The target is the ribonuclease P protein component of a Chitinophagales bacterium.

Target sequence: MLKTNNQMEASDLHRSTFSKAERLSSKKIIASLFEAGQSFLIAPLRVIHQRTVSNSTCPVQVAITVSKKKFPKAVDRNRIKRLIREAYRINKHELYKHLTGNNISIAVIIIYTSHSITTFNAMENKIKLVLMRLMQEYDVVA

Starting nanobody, numbered sequentially along the chain: EVQLVESGGGLVQAGGSLRLSCVASGITVRTAMIAWYRQPPGNERDWVATITRRYTDYADSVKGRFTVSRDNAKNTLYLQMNSLEPEDTATYYCWDVNRQIWGQGTLVTVSS

Computed backbone of the complex, before any changes:
């Protein structure tokens, strides 16, 4: 759904949506991330990230991956992806505000690296750390 | 080599306050990403708070009671803990998130 310039736009931001504009699907950008992106680990999450050209209302495009080797069943991989998406959706606002305020756009891949599925509370705490780390990585010193 | 040394733990009555210190060497706390964790007896380590150059964040269980801060001249982080409850009893650690280096911990015991 397209955003408006009114309170619906602010309400949409606080509803923690995960729109098409936020999803990283470009094969070119994904290849560039794996080739030349910067990486950090906040277990069980490995994060690859890179600055991109800004031309969108959304400052972050994010992809989530879960290894088929570690989780052969699609239902398990989808459960992990859903946990990560939910934690991301409800906590992303400060990162978006930070990046928009500095006129920065980024692409991010979040990789789940554990052999076991974690609880939502544990995932949310790790996602919060990931988001703070990204704000630090793209900090502009005045 | 990077080192983090916590201090200031002790015994305190419920409702009381305590300030923990985390003295850093080999890194600059002004720009570091440091988290406070705690390990209650017989349990796993739980996240408490994180500080970066520009931002802080807190676990829901401590929000409004705990405050993280730093003194750049002393290269030291602080965790101010107010309105302490027995459930806050734990060994408290600081952790350099980027380098994955832990301090040795300091024990806080909150009695009723």
């Amino acid at each position: 759904m397209l955003k408006t310039n009114n309170q619906m736009e602010a309400s949409d931001l606080h509803r923690s949506t995960f729109s098409k504009a936020e999803r990283l699907s470009s094969k070119k950008i994904i290849a560039s991330l794996f080739e030349a992106g910067q990486s950090f680990l906040i277990a069980p999450l490995r994060v690859i990230h890179q600055r991109t050209v800004s031309n969108s209302t959304c400052p972050v495009q994010v992809a989530i991956t879960v290894s088929k080797k570690k989780f052969p069943k699609a239902v398990d991989r989808n459960r992990i992806k859903r946990l990560i998406r939910e934690a991301y959706r409800i906590n992303k606002h400060e990162l978006y505000k930070h990046l928009t305020g500095n006129n920065i756009s980024i692409a991010v891949i979040i990789i789940y690296t554990s052999h076991s599925i974690t609880t939502f509370n544990a995932m949310e705490n790790k996602i919060k750390l990931v988001l703070m780390r990204l704000m630090q990585e793209y900090d502009v010193v005045a | 080599e990077v080192q983090l040394v916590e201090s200031g733990g002790g015994l305190v009555q419920a409702g009381g306050s305590l300030r923990l210190s985390c003295v850093a060497s080999g890194i600059t706390v002004r720009t570091a990403m440091i988290a406070w964790y705690r390990q209650p007896p017989g349990n796993e380590r739980d996240w408490v708070a994180t500080i970066t150059r520009r931002y802080t964040d807190y676990a829901d269980s401590v929000k409004g009671r705990f405050t993280v801060s730093r003194d750049n001249a002393k290269n030291t982080l602080y965790l101010q803990m107010n309105s302490l409850e027995p459930e806050d009893t734990a060994t408290y650690y600081c952790w350099d998130v980027n380098r994955q280096i832990w301090g040795q911990g300091t024990l806080v015991t909150v009695s009723s």

All structures and binding effects described here are inferred by computation, not observed.

The first mutant combines T50I, R54S and Y58S in the binder's CDR2. Thr50 packs against the target's Leu129 and Met132, Arg54 forms a salt bridge with its Asp139, and Tyr58 grazes its Lys128. The variant's affinity is estimated to be far lower than that of the running best, the starting design. No reliable pose emerges, although losing the positive charge beside Asp139 is a plausible cause.

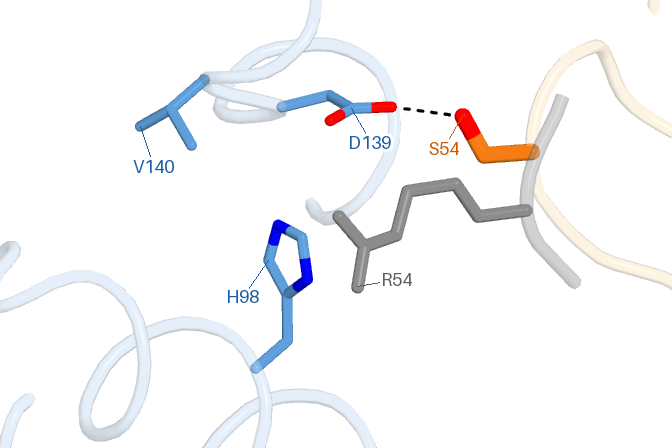
R54S near the target's His98, Asp139 and Val140, with the old side chain gray, the new one orange and target residues blue. Each close-up shows one of several predicted models, with close polar atoms joined by dashes; the text counts only contacts that most of the models share.

T50Y, R54N and Y55F alter the same contacts of Thr50 and Arg54, along with binder Tyr55, which hydrogen-bonds to target His98 and rests against His98 and Met135. Predicted binding moves sharply downward, and the mutant cannot be placed with confidence. Crowding at position 50, the lost charge and the missing Tyr55 hydroxyl could each contribute.

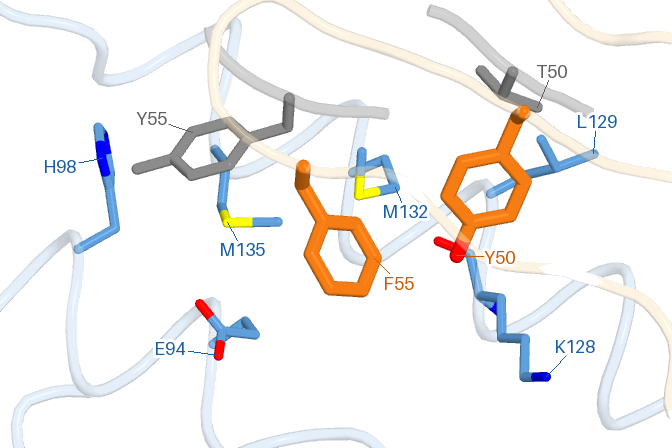
T50Y and Y55F with target His98, Leu129, Met132 and Met135.

M33G and R54Y replace CDR1's Met33, which lies against target Leu129, Met132 and Arg133, and the arginine paired with Asp139. The modelled association seems to deteriorate severely, leaving no dependable pose. Glycine offers no side chain to cover the target helix, and tyrosine cannot form a salt bridge.

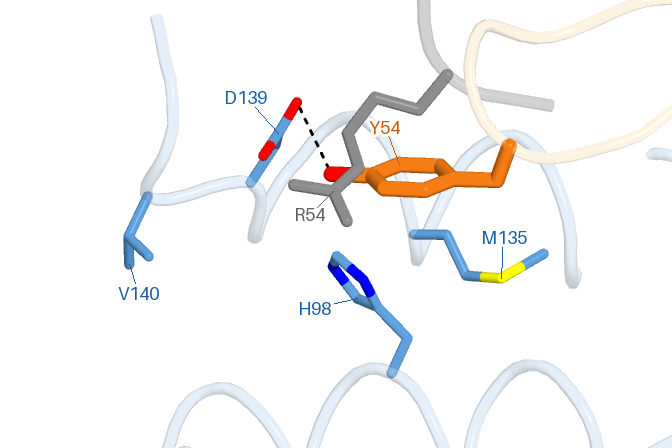
R54Y with target His98, Met135, Asp139 and Val140.

The next mutant carries M33I, T56S and D57T. Besides Met33, it changes Thr56 and Asp57 in CDR2, which respectively brush and pack against target Met132. The combination is a large predicted loss for binding, with an uncertain pose. Isoleucine is hydrophobic but branched and shorter than methionine, so it may fit the helix less well.

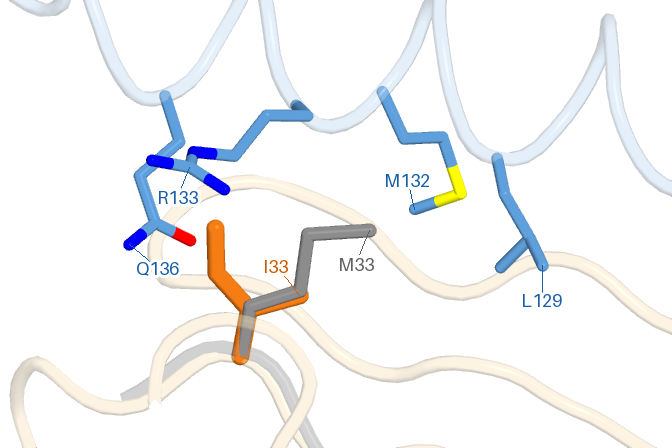
M33I, overlaid on the starting pose, with target Leu129, Met132, Arg133 and Gln136.

R53L, R54Q and Y55W replace consecutive CDR2 residues. Arg53 forms a salt bridge with target Asp139, hydrogen-bonds to the Val140 backbone and leans on Val141, while Arg54 and Tyr55 engage Asp139 and His98. From what the model says, the set likely diminishes binding greatly. The pose is unresolved, perhaps because both charges facing Asp139 disappear as the ring beside His98 grows.

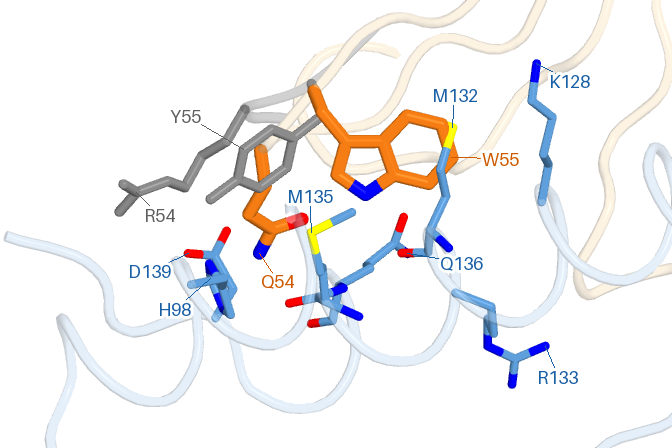
Y55W and R54Q, overlaid on the starting pose, with target His98, Met135 and Asp139.

R53G and R54Y exchange the two arginines at target Asp139 while leaving Tyr55 alone. Affinity is estimated to be far below that of the running best, and no convincing complex forms. This suggests that the arginine pair matters even when the tyrosine is present.

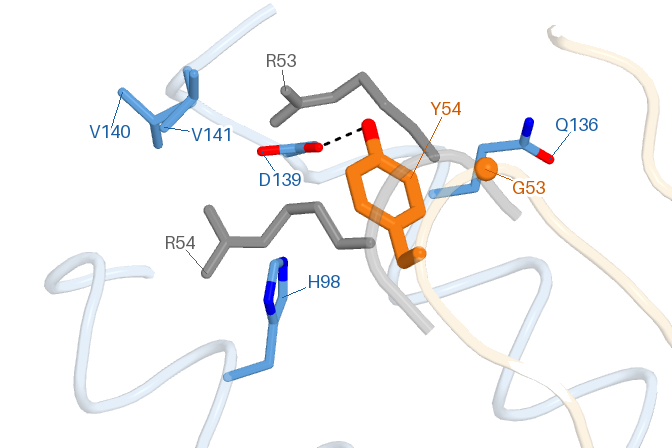
R54Y and R53G with target Asp139, Val140 and Val141.

Y55F and Y58I replace the binder tyrosine that bonds to target His98 and the one that skims Lys128. Per the model, binding moves steeply downward, without a settled pose. Since Tyr58 contributes little contact, the missing Tyr55 hydroxyl is the likelier explanation, though it is not tested alone.

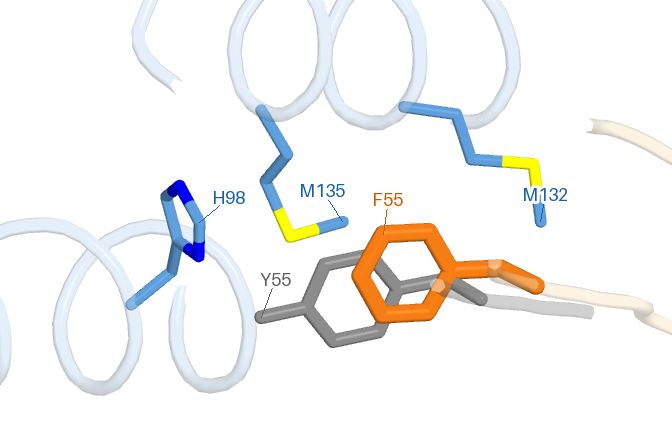
Y55F with target His98, Met132 and Met135.

T50S and Y55S shorten the binder side chains lying against target Leu129 and Met132 and against His98 and Met135. The predicted association seems to deteriorate badly, and its geometry is undetermined. Serine retains a hydroxyl, but probably has neither tyrosine's reach nor enough nonpolar surface at either position.

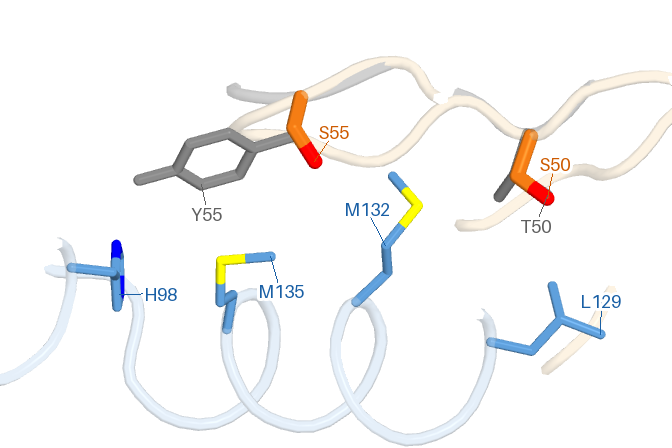
Y55S and T50S, overlaid on the starting pose, with target His98, Leu129, Met132 and Met135.

M33T, T50W and W95D all involve target Leu129, which binder Met33 and Thr50 press against and CDR3's Trp95 only just reaches. Together they are a major computed loss for binding. No trustworthy pose is found. Tryptophan may be too large for position 50, while the other replacements remove hydrophobic surface nearby.

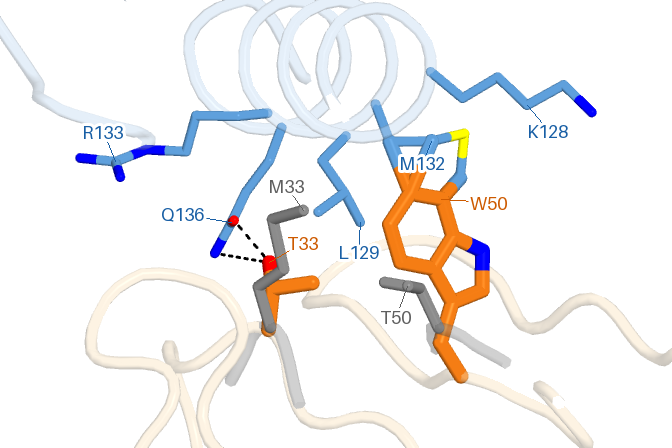
T50W and M33T with target Leu129, Met132 and Arg133.

R54G and V97I change an arginine paired with target Asp139 and the CDR3 valine that contacts target Ile42. The model indicates that they likely weaken binding greatly, and it settles on no pose. V97I adds just one carbon, so suspicion falls more on the lost charge and added loop flexibility at position 54.

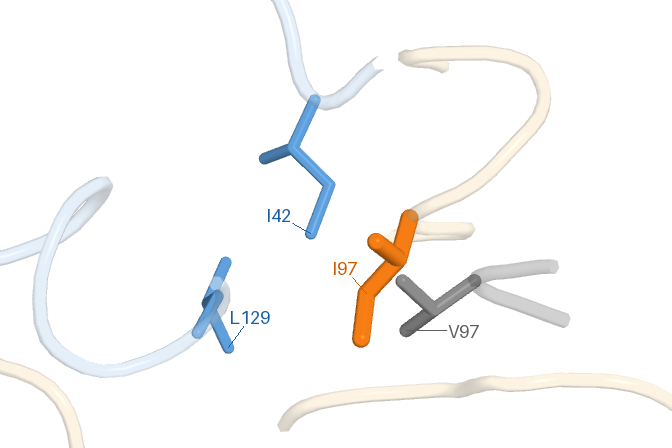
V97I with target Ile42 and Leu129.

T52L, R54Y and D57L all fall in CDR2. Thr52 lightly touches target Met132 and Gln136, Arg54 pairs with Asp139, and Asp57 sits against Met132. Estimated affinity is much lower than that of the running best, with no reliable placement. Any benefit from leucines near Met132 apparently fails to offset the loss of the native side chains.

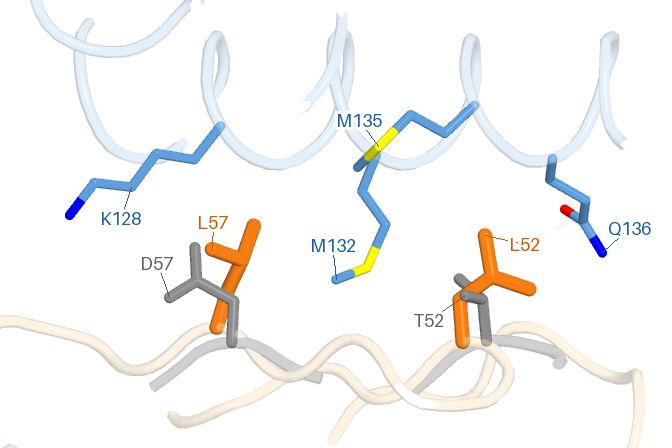
D57L and T52L with target Lys128, Met132, Met135 and Gln136.

D57M and Q100F replace the binder aspartate beside target Met132 and the CDR3 glutamine that hydrogen-bonds to the backbone of target Leu41. Modelled binding moves far downward, and the pose is again uncertain. Phenylalanine's side chain cannot make that bond, and methionine removes a negative charge near target Lys128. Either could matter.

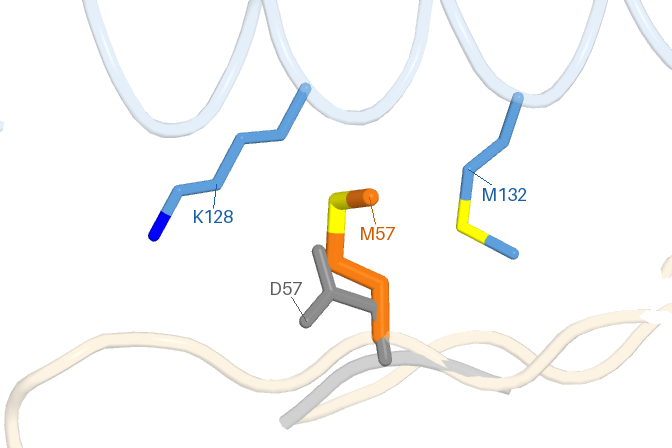
D57M with target Lys128 and Met132.

A32N and M33D change CDR1, where Ala32 grazes target Gln136 and Met33 covers Leu129, Met132 and Arg133. The predicted association seems to deteriorate. The binder takes a different pose, in which Asp33 forms a salt bridge with Arg133 and Asn32 has no consistent partner. The new ion pair apparently does not make up for methionine's packing.

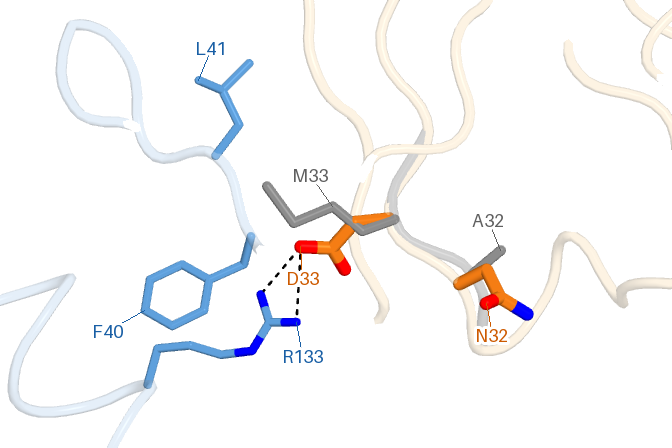
M33D and A32N with target Phe40, Leu41 and Arg133, the earlier binder overlaid on the mutant's pose.

R54H and Y55D replace the binder's neighboring partners of target Asp139 and His98. The pair is a heavy predicted loss for binding and yields no credible pose. Histidine is mostly neutral, and aspartate substitutes a negative charge for an aromatic ring, probably a poor match for Met135 and the nearby Asp139.

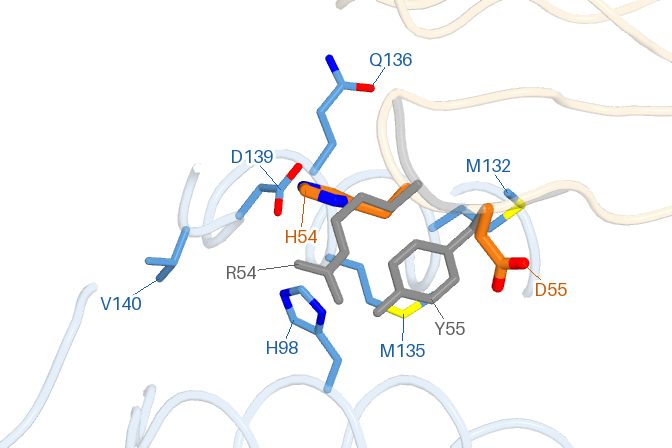
R54H and Y55D, overlaid on the starting pose, with target His98, Met135 and Asp139.

Y55W and D57N alter the binder residues at target His98 and Met135 and at Met132. By the model's account, they likely diminish binding greatly, leaving the pose undefined. Tryptophan is aromatic but lacks tyrosine's hydroxyl, and asparagine drops the charge at position 57, so the cause remains ambiguous.

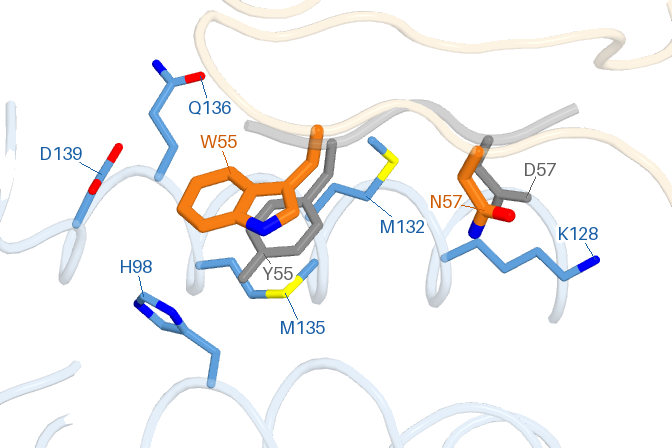
Y55W and D57N with target His98, Lys128, Met132 and Met135.

R54K, T56W and Y58L replace the CDR2 arginine paired with target Asp139 and two residues that only brush Met132 and Lys128. Affinity is estimated to be higher than that of the running best, and all three replacements are carried forward. Lys54 keeps the salt bridge and packing with Asp139, making it the only replacement tried there that preserves a full positive charge. Trp56 and Leu58 remain marginal contacts, and binder Asp57 stops packing against Met132. These contacts do not explain the gain.

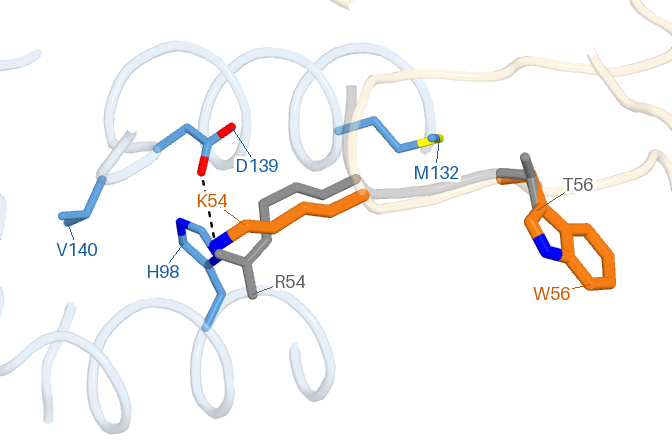
R54K and T56W with target His98, Met132, Asp139 and Val140.

On this new running best, T50V and N98Q replace the threonine against target Leu129 and Met132 and the CDR3 asparagine that packs against and hydrogen-bonds to target Arg133. Per the model, binding moves upward, and both are kept. Val50 retains the threonine's contacts, while Gln98 lies against Arg133 and Gln136 and now hydrogen-bonds to Gln136. Binder Met33 trades Leu129 for Gln136, framework Trp47 gains Leu129, and Thr52 settles against Met132. Lys54 no longer packs against Asp139, and binder Asp57 loses a salt bridge with Lys128. Valine probably suits the hydrophobic patch by matching threonine's shape without its hydroxyl, and glutamine reaches farther than asparagine, but their contributions cannot be separated.

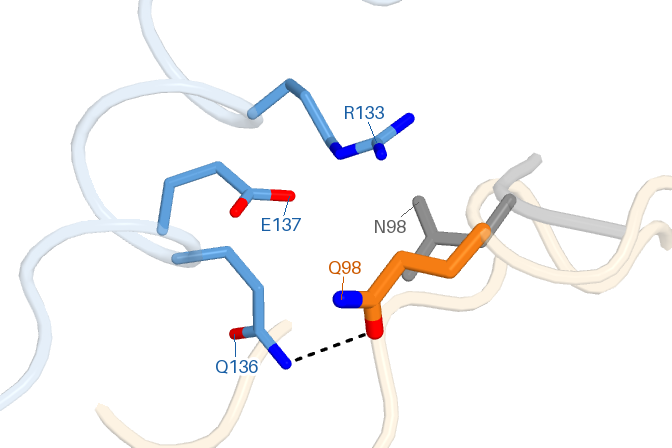
N98Q with target Arg133, Gln136 and Glu137.

T31S and R53L are applied to that design. In CDR1, Thr31 hydrogen-bonds through its backbone to target Gln136, while Arg53 engages Asp139, Val140 and Val141. The modelled association seems to deteriorate, and neither replacement is kept. Ser31 preserves the backbone bond, but Leu53 only skims Gln136 and Asp139. Binder Met33 and Gln98 stop packing against Gln136, though Met33, Thr52 and Lys54 pick up Leu129, Gln136 and Asp139, respectively. The loss of arginine's salt bridge and hydrogen bond is the likeliest cause.

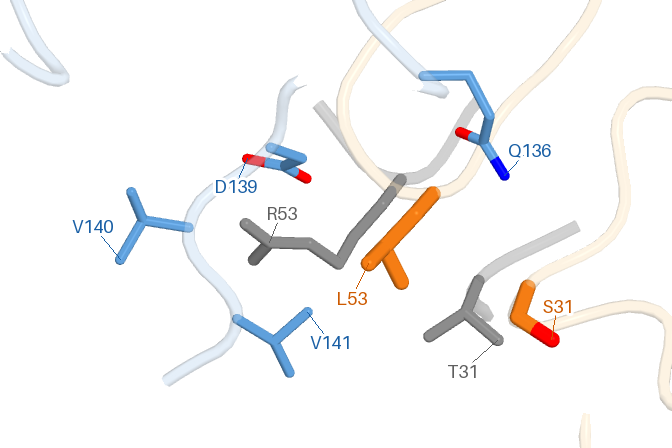
R53L and T31S with target Gln136, Asp139, Val140 and Val141.

The best design overall carries T50V, R54K, T56W, Y58L and N98Q. It is predicted to bind far better than the starting nanobody, with a confidently modelled interface.

Final sequence: EVQLVESGGGLVQAGGSLRLSCVASGITVRTAMIAWYRQPPGNERDWVAVITRKYWDLADSVKGRFTVSRDNAKNTLYLQMNSLEPEDTATYYCWDVQRQIWGQGTLVTVSS

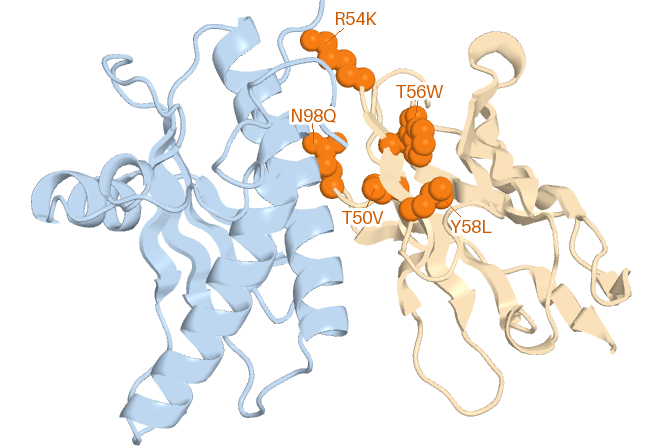
The final complex, with the target pale blue, the binder pale orange and side chains that differ from the start as orange spheres.

The predictions favor nonpolar coverage of the target helix around Leu129 and Met132, supplied by binder Met33, Trp47 and a compact valine at position 50. Polar partners surround this patch: Tyr55 bonds to target His98 while covering Met132 and Met135, Gln98 and the Thr31 backbone bond to Gln136, and Arg53 holds Asp139 and the Val140 backbone. Position 54 appears to prefer a positive charge, although Lys54 is not among the final design's main contacts. In the framework, Asp60 pairs with target Lys128 but lies near the like-charged Glu124, and Lys63 likewise lies near Lys128.

The predictions argue against replacing Met33, Arg53 or Tyr55, neutralizing position 54 or 57, or putting serine, isoleucine or an aromatic residue at position 50. Because every mutant combines replacements, each of these preferences remains an inference.